# A Nanobody Against a Small Mitochondrial Cysteine-Motif Protein

## The target

The target was Cx9C motif-containing protein 4, mitochondrial, from Agaricomycetes; the sequence used may be one domain of it. Proteins of this family are small, and paired cysteines brace their helices. The binder was a nanobody, a single antibody domain that meets its target mainly through three loops, CDR1, CDR2 and CDR3. Every structure and every binding effect below was calculated by computer, and none was measured at the bench.

Target sequence: MPSKPACQAEACDLQSCLNKHAYQPEKCDTVLRQLYECCDKFHTETSGSGESSACPQHSVVQRWLRNHPKGGA

Starting nanobody: EVQLVESGGGLVQPGGSLRLSCTASGMSSSFLIMGWYRQAPGNQRELAATISGDGSTYYADSVKGRFTISRDKNTVYLQMNSLKPEDTAVYYCHLLALEPRYGLTNYWGQGTQVTVSS

Folding the sequences together gives this model.
């Protein structure tokens, strides 16, 4: 199988969600969280040296996840 | 650093056609959604059409069947056919991108005027 950029499947899922909710991207927070959980793992496994077009910088990913915990409370 | 440059607006008679284009420059990654919003005087800005990075499209009911959005890399086009006076508005290019330094970010063009008048 040809290799894919890290977290591409999760990015595709985000894309599909955003297509459905073009005006209201906050309705895609669950899918965005899934992408950022993948990105967090990717950055950790590559010790910050890896790059993927599906992933923001590690610090951005970590800040978003801290501010958007599962369950909201 | 991301800039959206619109073109293609103008004055046209009812029933006429115009083609808008918008190019996103300064992007380091693929866009998630690009599209066109429009705003007539005294009204709220409203969505007209979008295209996603995977090619999926969406149209507001008011333009469906008359407008076609398409994409070539970081440039999107809006083909507007069968124009009506009600389509008169400033058309704004919109980009939703996943930025390395900022995460999900919205960008807007400065707008291009479309006027449909006899």
């Amino acid at each position: 199988m040809p290799s894919k950029p890290a977290c591409q499947a999760e990015a595709c899922d985000l894309q599909s969600c955003l297509n459905k909710h073009a005006y209201q991207p906050e309705k895609c927070d669950t899918v965005l969280r899934q992408l950022y959980e993948c990105c967090d793992k990717f950055h950790t496994e590559t010790s910050g040296s890896g790059e993927s077009s599906a992933c923001p910088q590690h610090s951005v990913v970590q800040r978003w996840l801290r501010n958007h915990p599962k369950g909201g409370a | 650093e991301v800039q959206l440059v619109e073109s293609g607006g103008g004055l046209v008679q009812p029933g006429g056609s115009l083609r808008l284009s918008c190019t996103a420059s300064g992007m380091s990654s693929s866009f998630l959604i690009m599209g066109w919003y429009r705003q007539a005087p005294g009204n709220q800005r409203e969505l007209a059409a979008t295209i996603s990075g995977d090619g999926s499209t969406y149209y507001a009911d008011s333009v469906k069947g008359r407008f076609t959005i398409s994409r070539d890399k970081n440039t999107v086009y809006l083909q507007m056919n069968s124009l009506k006076p009600e389509d008169t508005a400033v058309y704004y290019c919109h980009l939703l991108a996943l930025e390395p330094r900022y995460g999900l970010t919205n960008y807007w063009g400065q707008g291009t005027q479309v006027t449909v008048s006899s």

Residue numbers simply count along each chain.

## The site

The target offered a mixed surface. Helical residues Leu14, Leu18, Leu32, Leu35 and Tyr36 supplied greasy and aromatic area, with polar Gln15 and Asn19 among them. Loop residues Ala22, Tyr23, Ala54, Pro56 and Gln57 lay around them.

In the starting design, CDR1 residues Leu32 and Ile33 rested on target Leu18, and Leu32 also touched Gln15. In CDR3, Leu96 met Leu18, Leu98 met Tyr36, Ala54 and Pro56, and Leu104 met target Leu32. The backbone of Pro100 hydrogen-bonded to the backbone of Gln57. Framework residue Leu47 touched Tyr23.

Each variant below was compared with the incumbent, the best design up to that point. The first incumbent was the starting design.

## F31N + L32G

Both swaps fell in CDR1. Phe31 made only slight contact with target Gln15, while the neighboring Leu32 lay against Gln15 and Leu18.

Predicted affinity was essentially unchanged, so the starting design remained the incumbent. Gly32 lost the leucine's contacts, as a residue without a side chain might, while the backbone of Asn31 hydrogen-bonded to Gln15. The whole pose also moved: Ile33 reached Ala22, Tyr58 reached Tyr23 and Arg101 reached Gln57, but Leu98 lost Pro56 and Pro100 lost its bond to Gln57. These gains and losses may have offset each other.

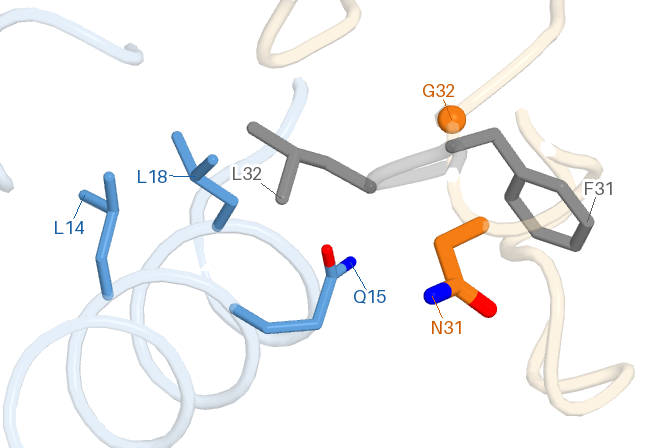
Close-up of F31N + L32G, with the old side chains in gray, the new ones in orange, and target residues Leu14, Gln15 and Leu18 in blue. Only one of the repeated predictions is pictured each time, with dashes for its possible hydrogen bonds; the text follows the consensus of the predictions, so the two can differ.

## S29N + F31R

This variant returned to Phe31, with its slight contact to Gln15, and also altered Ser29, a CDR1 residue that did not touch the target.

Again the model expected no real change in affinity, and the incumbent stayed. Neither Asn29 nor Arg31 formed a lasting contact with the target. Since the original pair had contributed so little, there was probably little to lose.

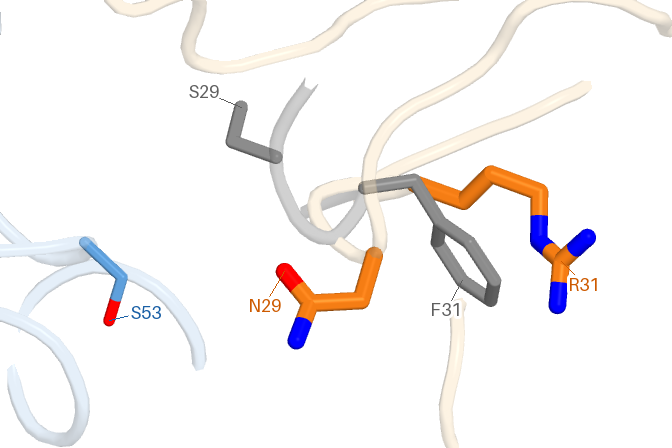
Close-up of S29N + F31R, with target residue Ser53 drawn.

## G103V + L104I

Here the swaps moved to CDR3. Gly103 sat lightly against target Tyr36, Pro56 and Val60, and Leu104 lay against target Leu32.

The variant was predicted to weaken binding, and it was set aside. The model did not settle on a trustworthy placement, so no new contacts can be described. One possible reason is crowding, since valine adds bulk where glycine had none, but the effects of the two swaps cannot be separated.

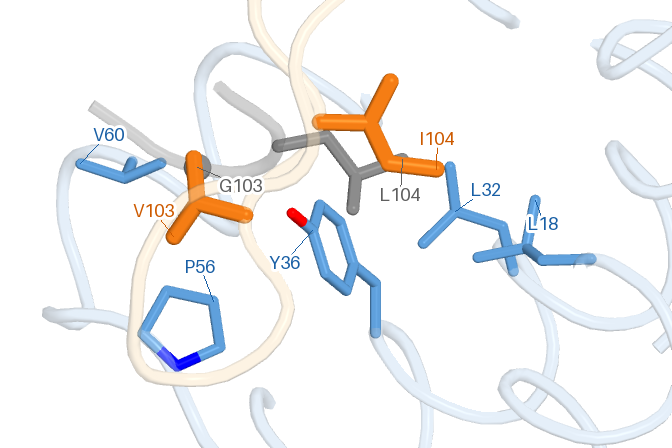
Close-up of G103V + L104I, with target residues Leu18, Leu32, Tyr36, Pro56 and Val60 drawn.

## S52G + L96V

One swap was in CDR2, where Ser52 lightly touched target Asn19. The other was in CDR3, where Leu96 rested on Leu18. Both new side chains were smaller.

This variant was expected to enhance affinity and became the incumbent. Val96 kept only a light touch on Leu18, and Gly52 brushed Gln15. CDR2 gained polar contacts: Thr50 hydrogen-bonded to Asn19, while the Asp54 side chain and the Gly53 backbone each bonded to Gln15. Trimming the two side chains may have made room for these bonds.

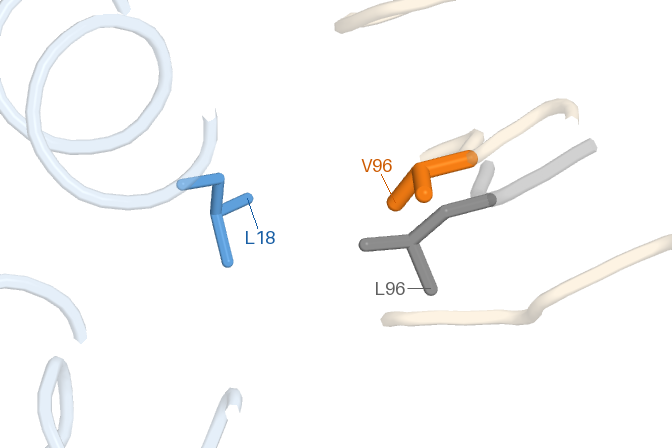
Close-up of L96V, with target residue Leu18 drawn.

## I33L + T50I

In the new incumbent, Ile33 of CDR1 lay against target Leu18, and Thr50, at the edge of CDR2, hydrogen-bonded to Asn19.

The modelled interface deteriorated, and the incumbent was kept. Leu33 now touched Gln15 instead of Leu18. Ile50 still lay against Asn19 but, having no hydroxyl group, could not hydrogen-bond through its side chain. The bonds from Gly53 and Asp54 to Gln15 disappeared as well. Loss of polar pairing is a likely cause, though either swap could have set it off.

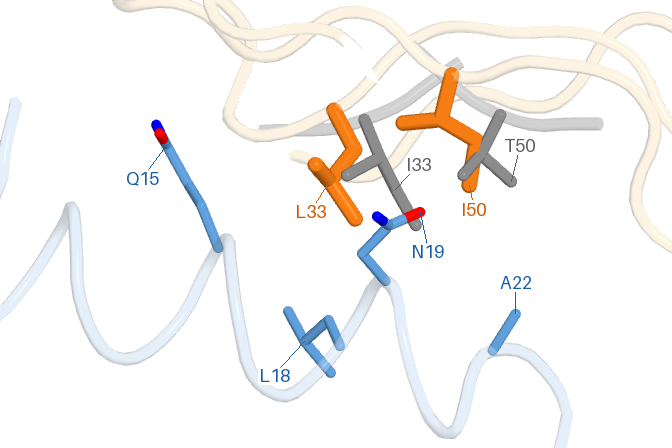
Close-up of I33L + T50I, with target residues Gln15, Leu18, Asn19 and Ala22 drawn.

## L32N + I33V

These were neighboring CDR1 positions. In the incumbent, binder Leu32 touched target Leu14, and Ile33 touched Leu18.

A large gain in affinity was predicted, and the variant became the incumbent. The backbone of Asn32 hydrogen-bonded to Gln15, and Val33 met Gln15, Leu18 and Asn19. Phe31, unchanged, now reached Ala11, Ser53 and Ala54, while Asp54 gave up its bond to Gln15. A polar side chain is probably more at ease than leucine beside Gln15, though the two swaps were never tested apart.

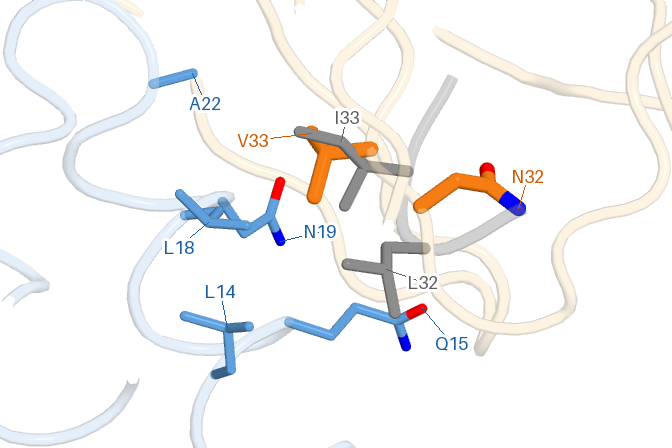
Close-up of L32N + I33V, with target residues Leu14, Gln15, Leu18, Asn19 and Ala22 drawn.

## F31V + E99L

Phe31 now lay against target Ala11, Cys12, Ser53 and Ala54. In CDR3, Glu99 made slight contact with Pro56.

The variant was predicted to strengthen binding, and both swaps were carried forward. Val31 settled on Leu14 and Gln15, and Leu99 touched Pro56 as lightly as the glutamate had. Asp54 now lay against Gln15 and hydrogen-bonded to Asn19. Val33 gained Ala22 but lost Gln15 and Asn19, and Thr50 lost a bond to the backbone of Asn19. Removing a charge beside nonpolar Pro56 may have helped, but the contacts do not show which swap mattered more.

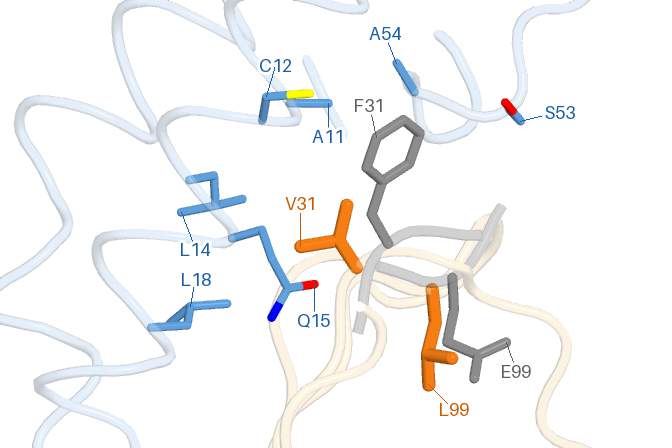
Close-up of F31V + E99L, with target residues Ala11, Cys12, Leu14, Gln15, Leu18, Ser53 and Ala54 drawn.

## L98M + L99G

Both swaps were in CDR3. Leu98 touched target Leu14, Tyr36 and Pro56, while its neighbor Leu99 only grazed Pro56.

A large loss of affinity was predicted, and the incumbent stayed. Met98 held on to Tyr36 and Pro56 but lost Leu14, and Gly99 had no lasting contact. The likeliest reason is lost nonpolar contact, with the share of each swap unknown.

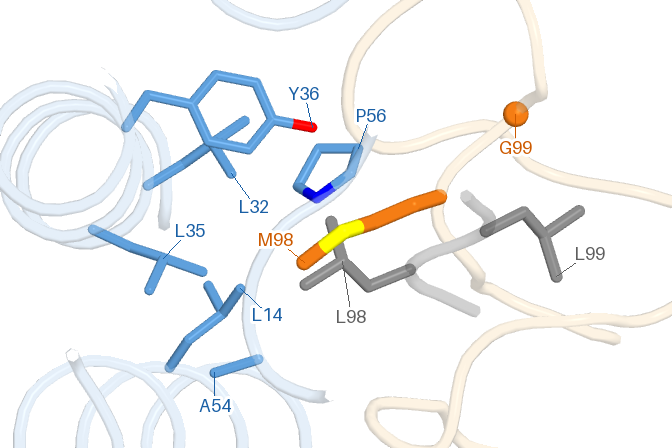
Close-up of L98M + L99G, with target residues Leu14, Leu32, Leu35, Tyr36, Ala54 and Pro56 drawn.

## D54E + L98M

L98M was tried again, this time with a CDR2 swap. Asp54 lay against Gln15 and hydrogen-bonded to Asn19; glutamate has the same charge on a longer side chain.

Binding was again predicted to be far weaker, and the variant was dropped. Glu54 touched and hydrogen-bonded to Gln15 but lost Asn19, and Met98 once more lost Leu14. New contacts elsewhere, including a hydrogen bond from Ser30 to Ser53, did not make up for this. The extra length of glutamate may have suited Asn19 poorly.

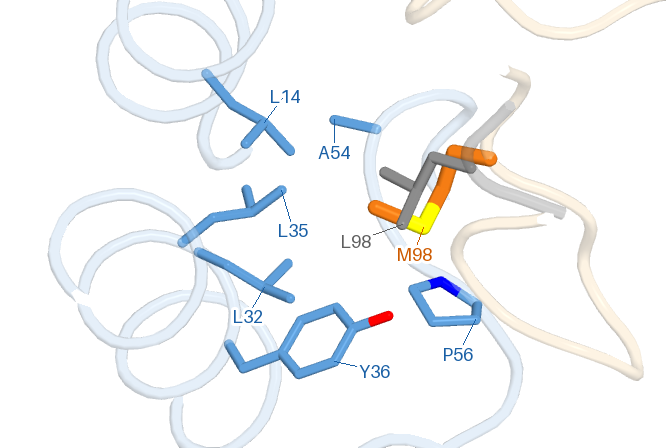
Close-up of L98M, with target residues Leu14, Leu32, Leu35, Tyr36, Ala54 and Pro56 drawn.

## N32L + L98F

One swap restored the original leucine at position 32, where the backbone of Asn32 bonded to Gln15. The other put an aromatic ring at position 98, where leucine met Leu14, Tyr36 and Pro56.

The model expected a severe drop in affinity, and the incumbent was unchanged. It gave no reliable placement for the variant, so the contacts cannot explain the result. Phenylalanine's greater size may have been a poor match for the space leucine had filled.

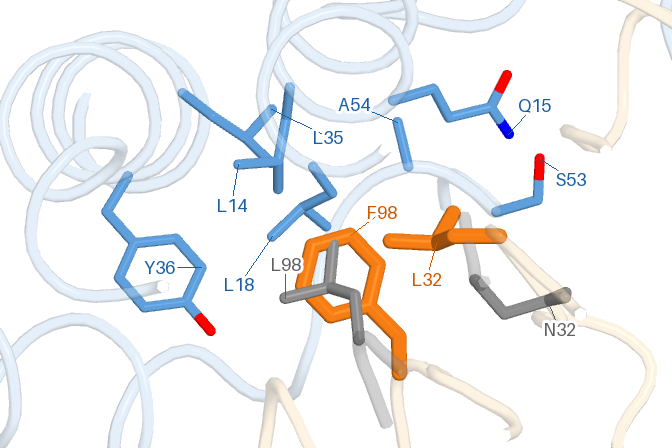
Close-up of N32L + L98F, with target residues Leu14, Gln15, Leu18, Leu35, Tyr36, Ser53 and Ala54 drawn.

## S56T + G103R

Ser56 of CDR2 lightly touched target Asn19. Gly103 of CDR3 grazed Tyr36, Pro56 and Val60.

The modelled interface was much worse, and the variant was not kept. Thr56 gained firmer contact with Asn19, and binder Asn106 reached Pro25, but Arg103 found no stable partner. A large, charged side chain was probably a poor fit beside nonpolar Pro56 and Val60.

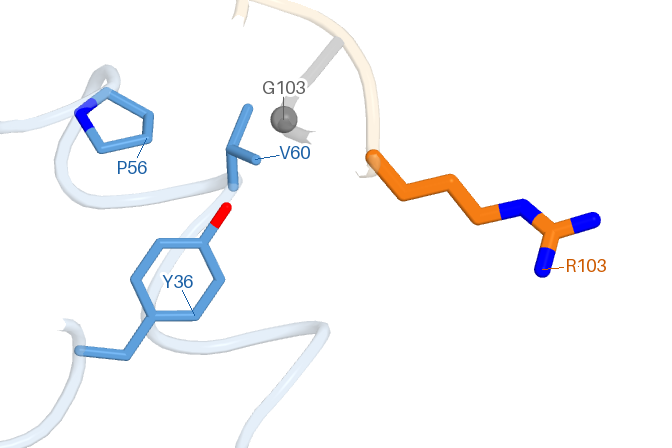
Close-up of G103R, with target residues Tyr36, Pro56 and Val60 drawn.

## V31F + N32V

This CDR1 pair restored Phe31 and replaced Asn32 with a nonpolar residue. In the incumbent, Val31 touched Leu14 and Gln15, and the Asn32 backbone bonded to Gln15.

Predicted affinity fell sharply, so the incumbent held its place. Phe31 lost contact with the target. Val32 touched Gln15 without the backbone bond. Thr50 gained bonds to Asn19, but Asp54 lost its contacts with both Gln15 and Asn19. Nonpolar Val32 was probably less suited than asparagine to a polar neighbor.

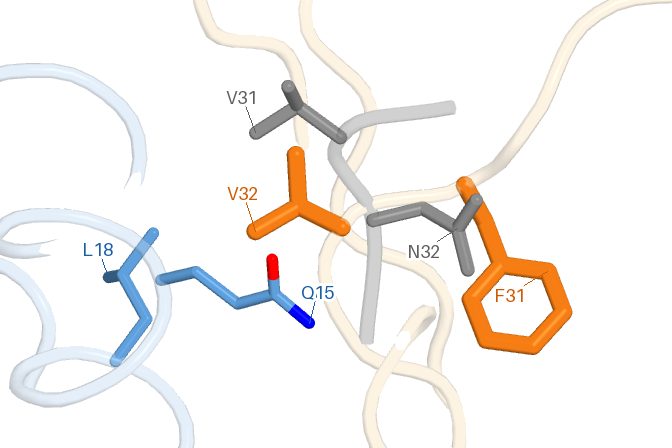
Close-up of V31F + N32V, the old binder laid onto the new pose, with target residues Gln15 and Leu18 drawn.

## V96A + L99F

In CDR3, Val96 now lay against target Ala22 and Pro25, and Leu99 still only grazed Pro56.

This variant was predicted to bind much more weakly, and it was rejected. Ala96 lost both of valine's contacts, while Phe99 touched Pro56 no more firmly than leucine had. Alanine was probably too small to fill valine's place, although a contribution from Phe99 cannot be excluded.

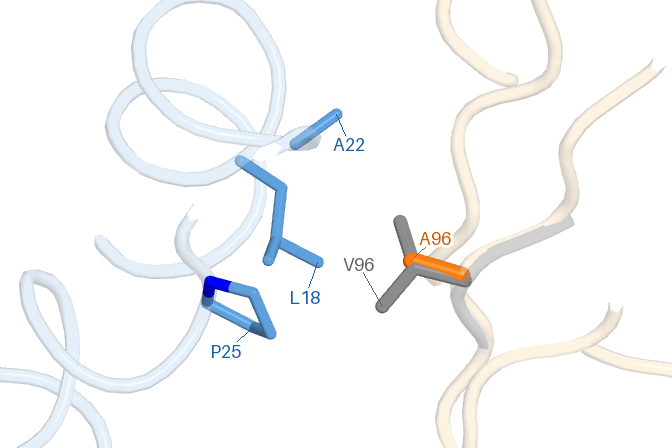
Close-up of V96A, with target residues Leu18, Ala22 and Pro25 drawn.

## Y58N + Y102E

Tyr58 of CDR2 had no lasting contact with the target, and Tyr102 of CDR3 lightly touched Val60.

The variant was expected to improve affinity and replaced the incumbent. The Asn58 side chain hydrogen-bonded to the backbone of Asn19, while Glu102 touched Val60 much as tyrosine had. The new polar bond is the more visible explanation, but the effect of Y102E was not isolated.

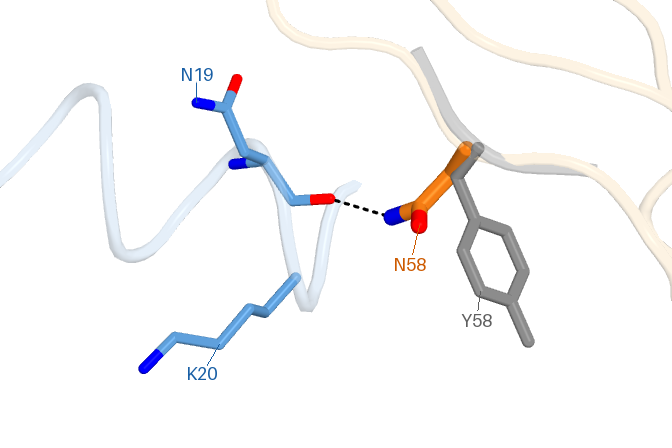
Close-up of Y58N, with target residues Asn19 and Lys20 drawn.

## G52L + G53N

Both glycines were in CDR2. Gly52 lightly touched Gln15 and Asn19, and Gly53 lightly touched Gln15.

A large predicted loss followed, and the incumbent stayed. Leu52 lay more fully against Gln15 and Asn19, yet Asp54 lost its contacts with those same two residues, and Val33 exchanged Ala22 for Asn19. Ser30 gained hydrogen bonds to Ser53. The added bulk probably displaced better polar contacts.

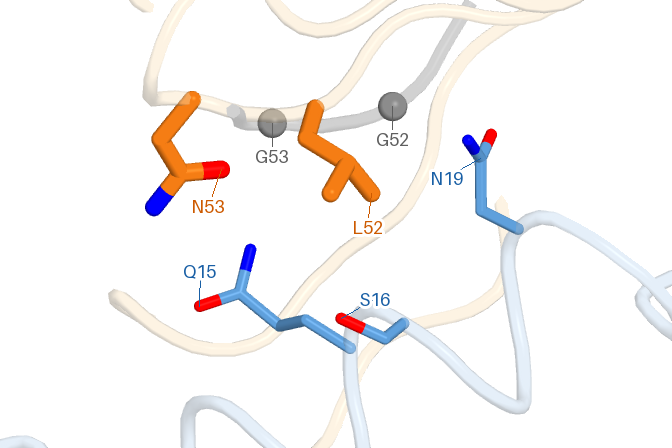
Close-up of G52L + G53N, with target residues Gln15, Ser16 and Asn19 drawn.

## S56T + R101F

S56T appeared again, now beside a CDR3 swap. Ser56 touched Asn19 lightly, and Arg101 made slight contact with Gln57 and Val60.

No meaningful change in affinity was predicted, and the incumbent was retained. Thr56 hydrogen-bonded to Asn19 and lay against it, and Phe101 rested on Gln57. Why these added contacts brought no predicted gain is unclear. Because S56T was tolerated here, G103R becomes the likelier source of the earlier loss in its company, though the incumbent had changed in between.

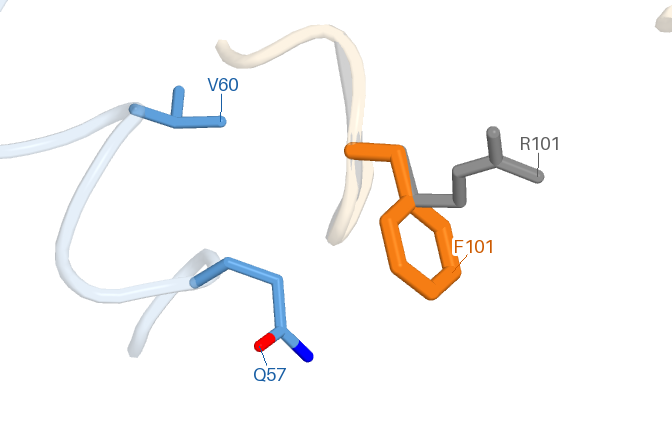
Close-up of R101F, with target residues Gln57 and Val60 drawn.

## The final design

The best design overall was the variant that introduced Y58N + Y102E. Relative to the start it carried F31V, L32N, I33V, S52G, Y58N, L96V, E99L and Y102E, and its predicted binding was far stronger.

Final nanobody: EVQLVESGGGLVQPGGSLRLSCTASGMSSSVNVMGWYRQAPGNQRELAATIGGDGSTNYADSVKGRFTISRDKNTVYLQMNSLKPEDTAVYYCHLVALLPREGLTNYWGQGTQVTVSS

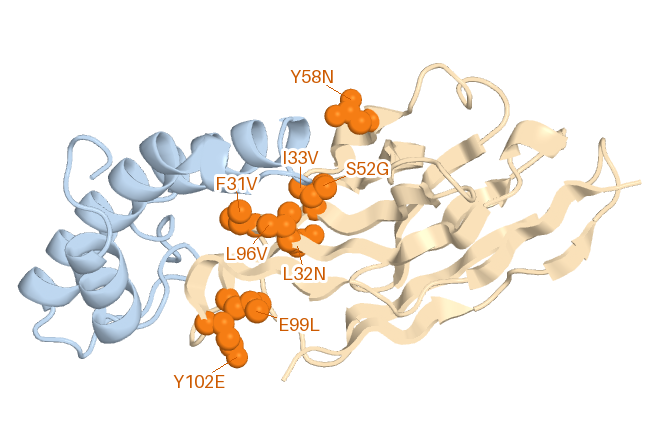
The whole final complex, with the target in pale blue, the binder in pale orange, and the side chains that differ from the start shown as orange spheres.

## What this target wants from a binder

The predictions favor a binder that combines close-fitting nonpolar side chains with a few well-placed polar ones. In CDR3, position 98 favored leucine against target Leu14, Tyr36 and Pro56; methionine and phenylalanine both accompanied large losses. Position 96 favored valine over the larger leucine and the smaller alanine. Leucine is also the safer choice at positions 99 and 104, on thinner evidence.

In CDR1, the predictions favor valine at 31 and 33 and asparagine at 32, where leucine and valine fared badly beside Gln15. In CDR2, Asp54 and Asn58 served polar Gln15 and Asn19, and lengthening the aspartate to glutamate came with a large loss. Small residues did best at 52 and 53, and glycine at 103, where both valine and arginine did poorly.

Positions 56 and 101 appeared more forgiving. The things to avoid are bulk at the glycines, nonpolar side chains at position 32, and changes to Leu98. Because every variant paired two swaps, these remain leads for single-swap tests, not settled rules.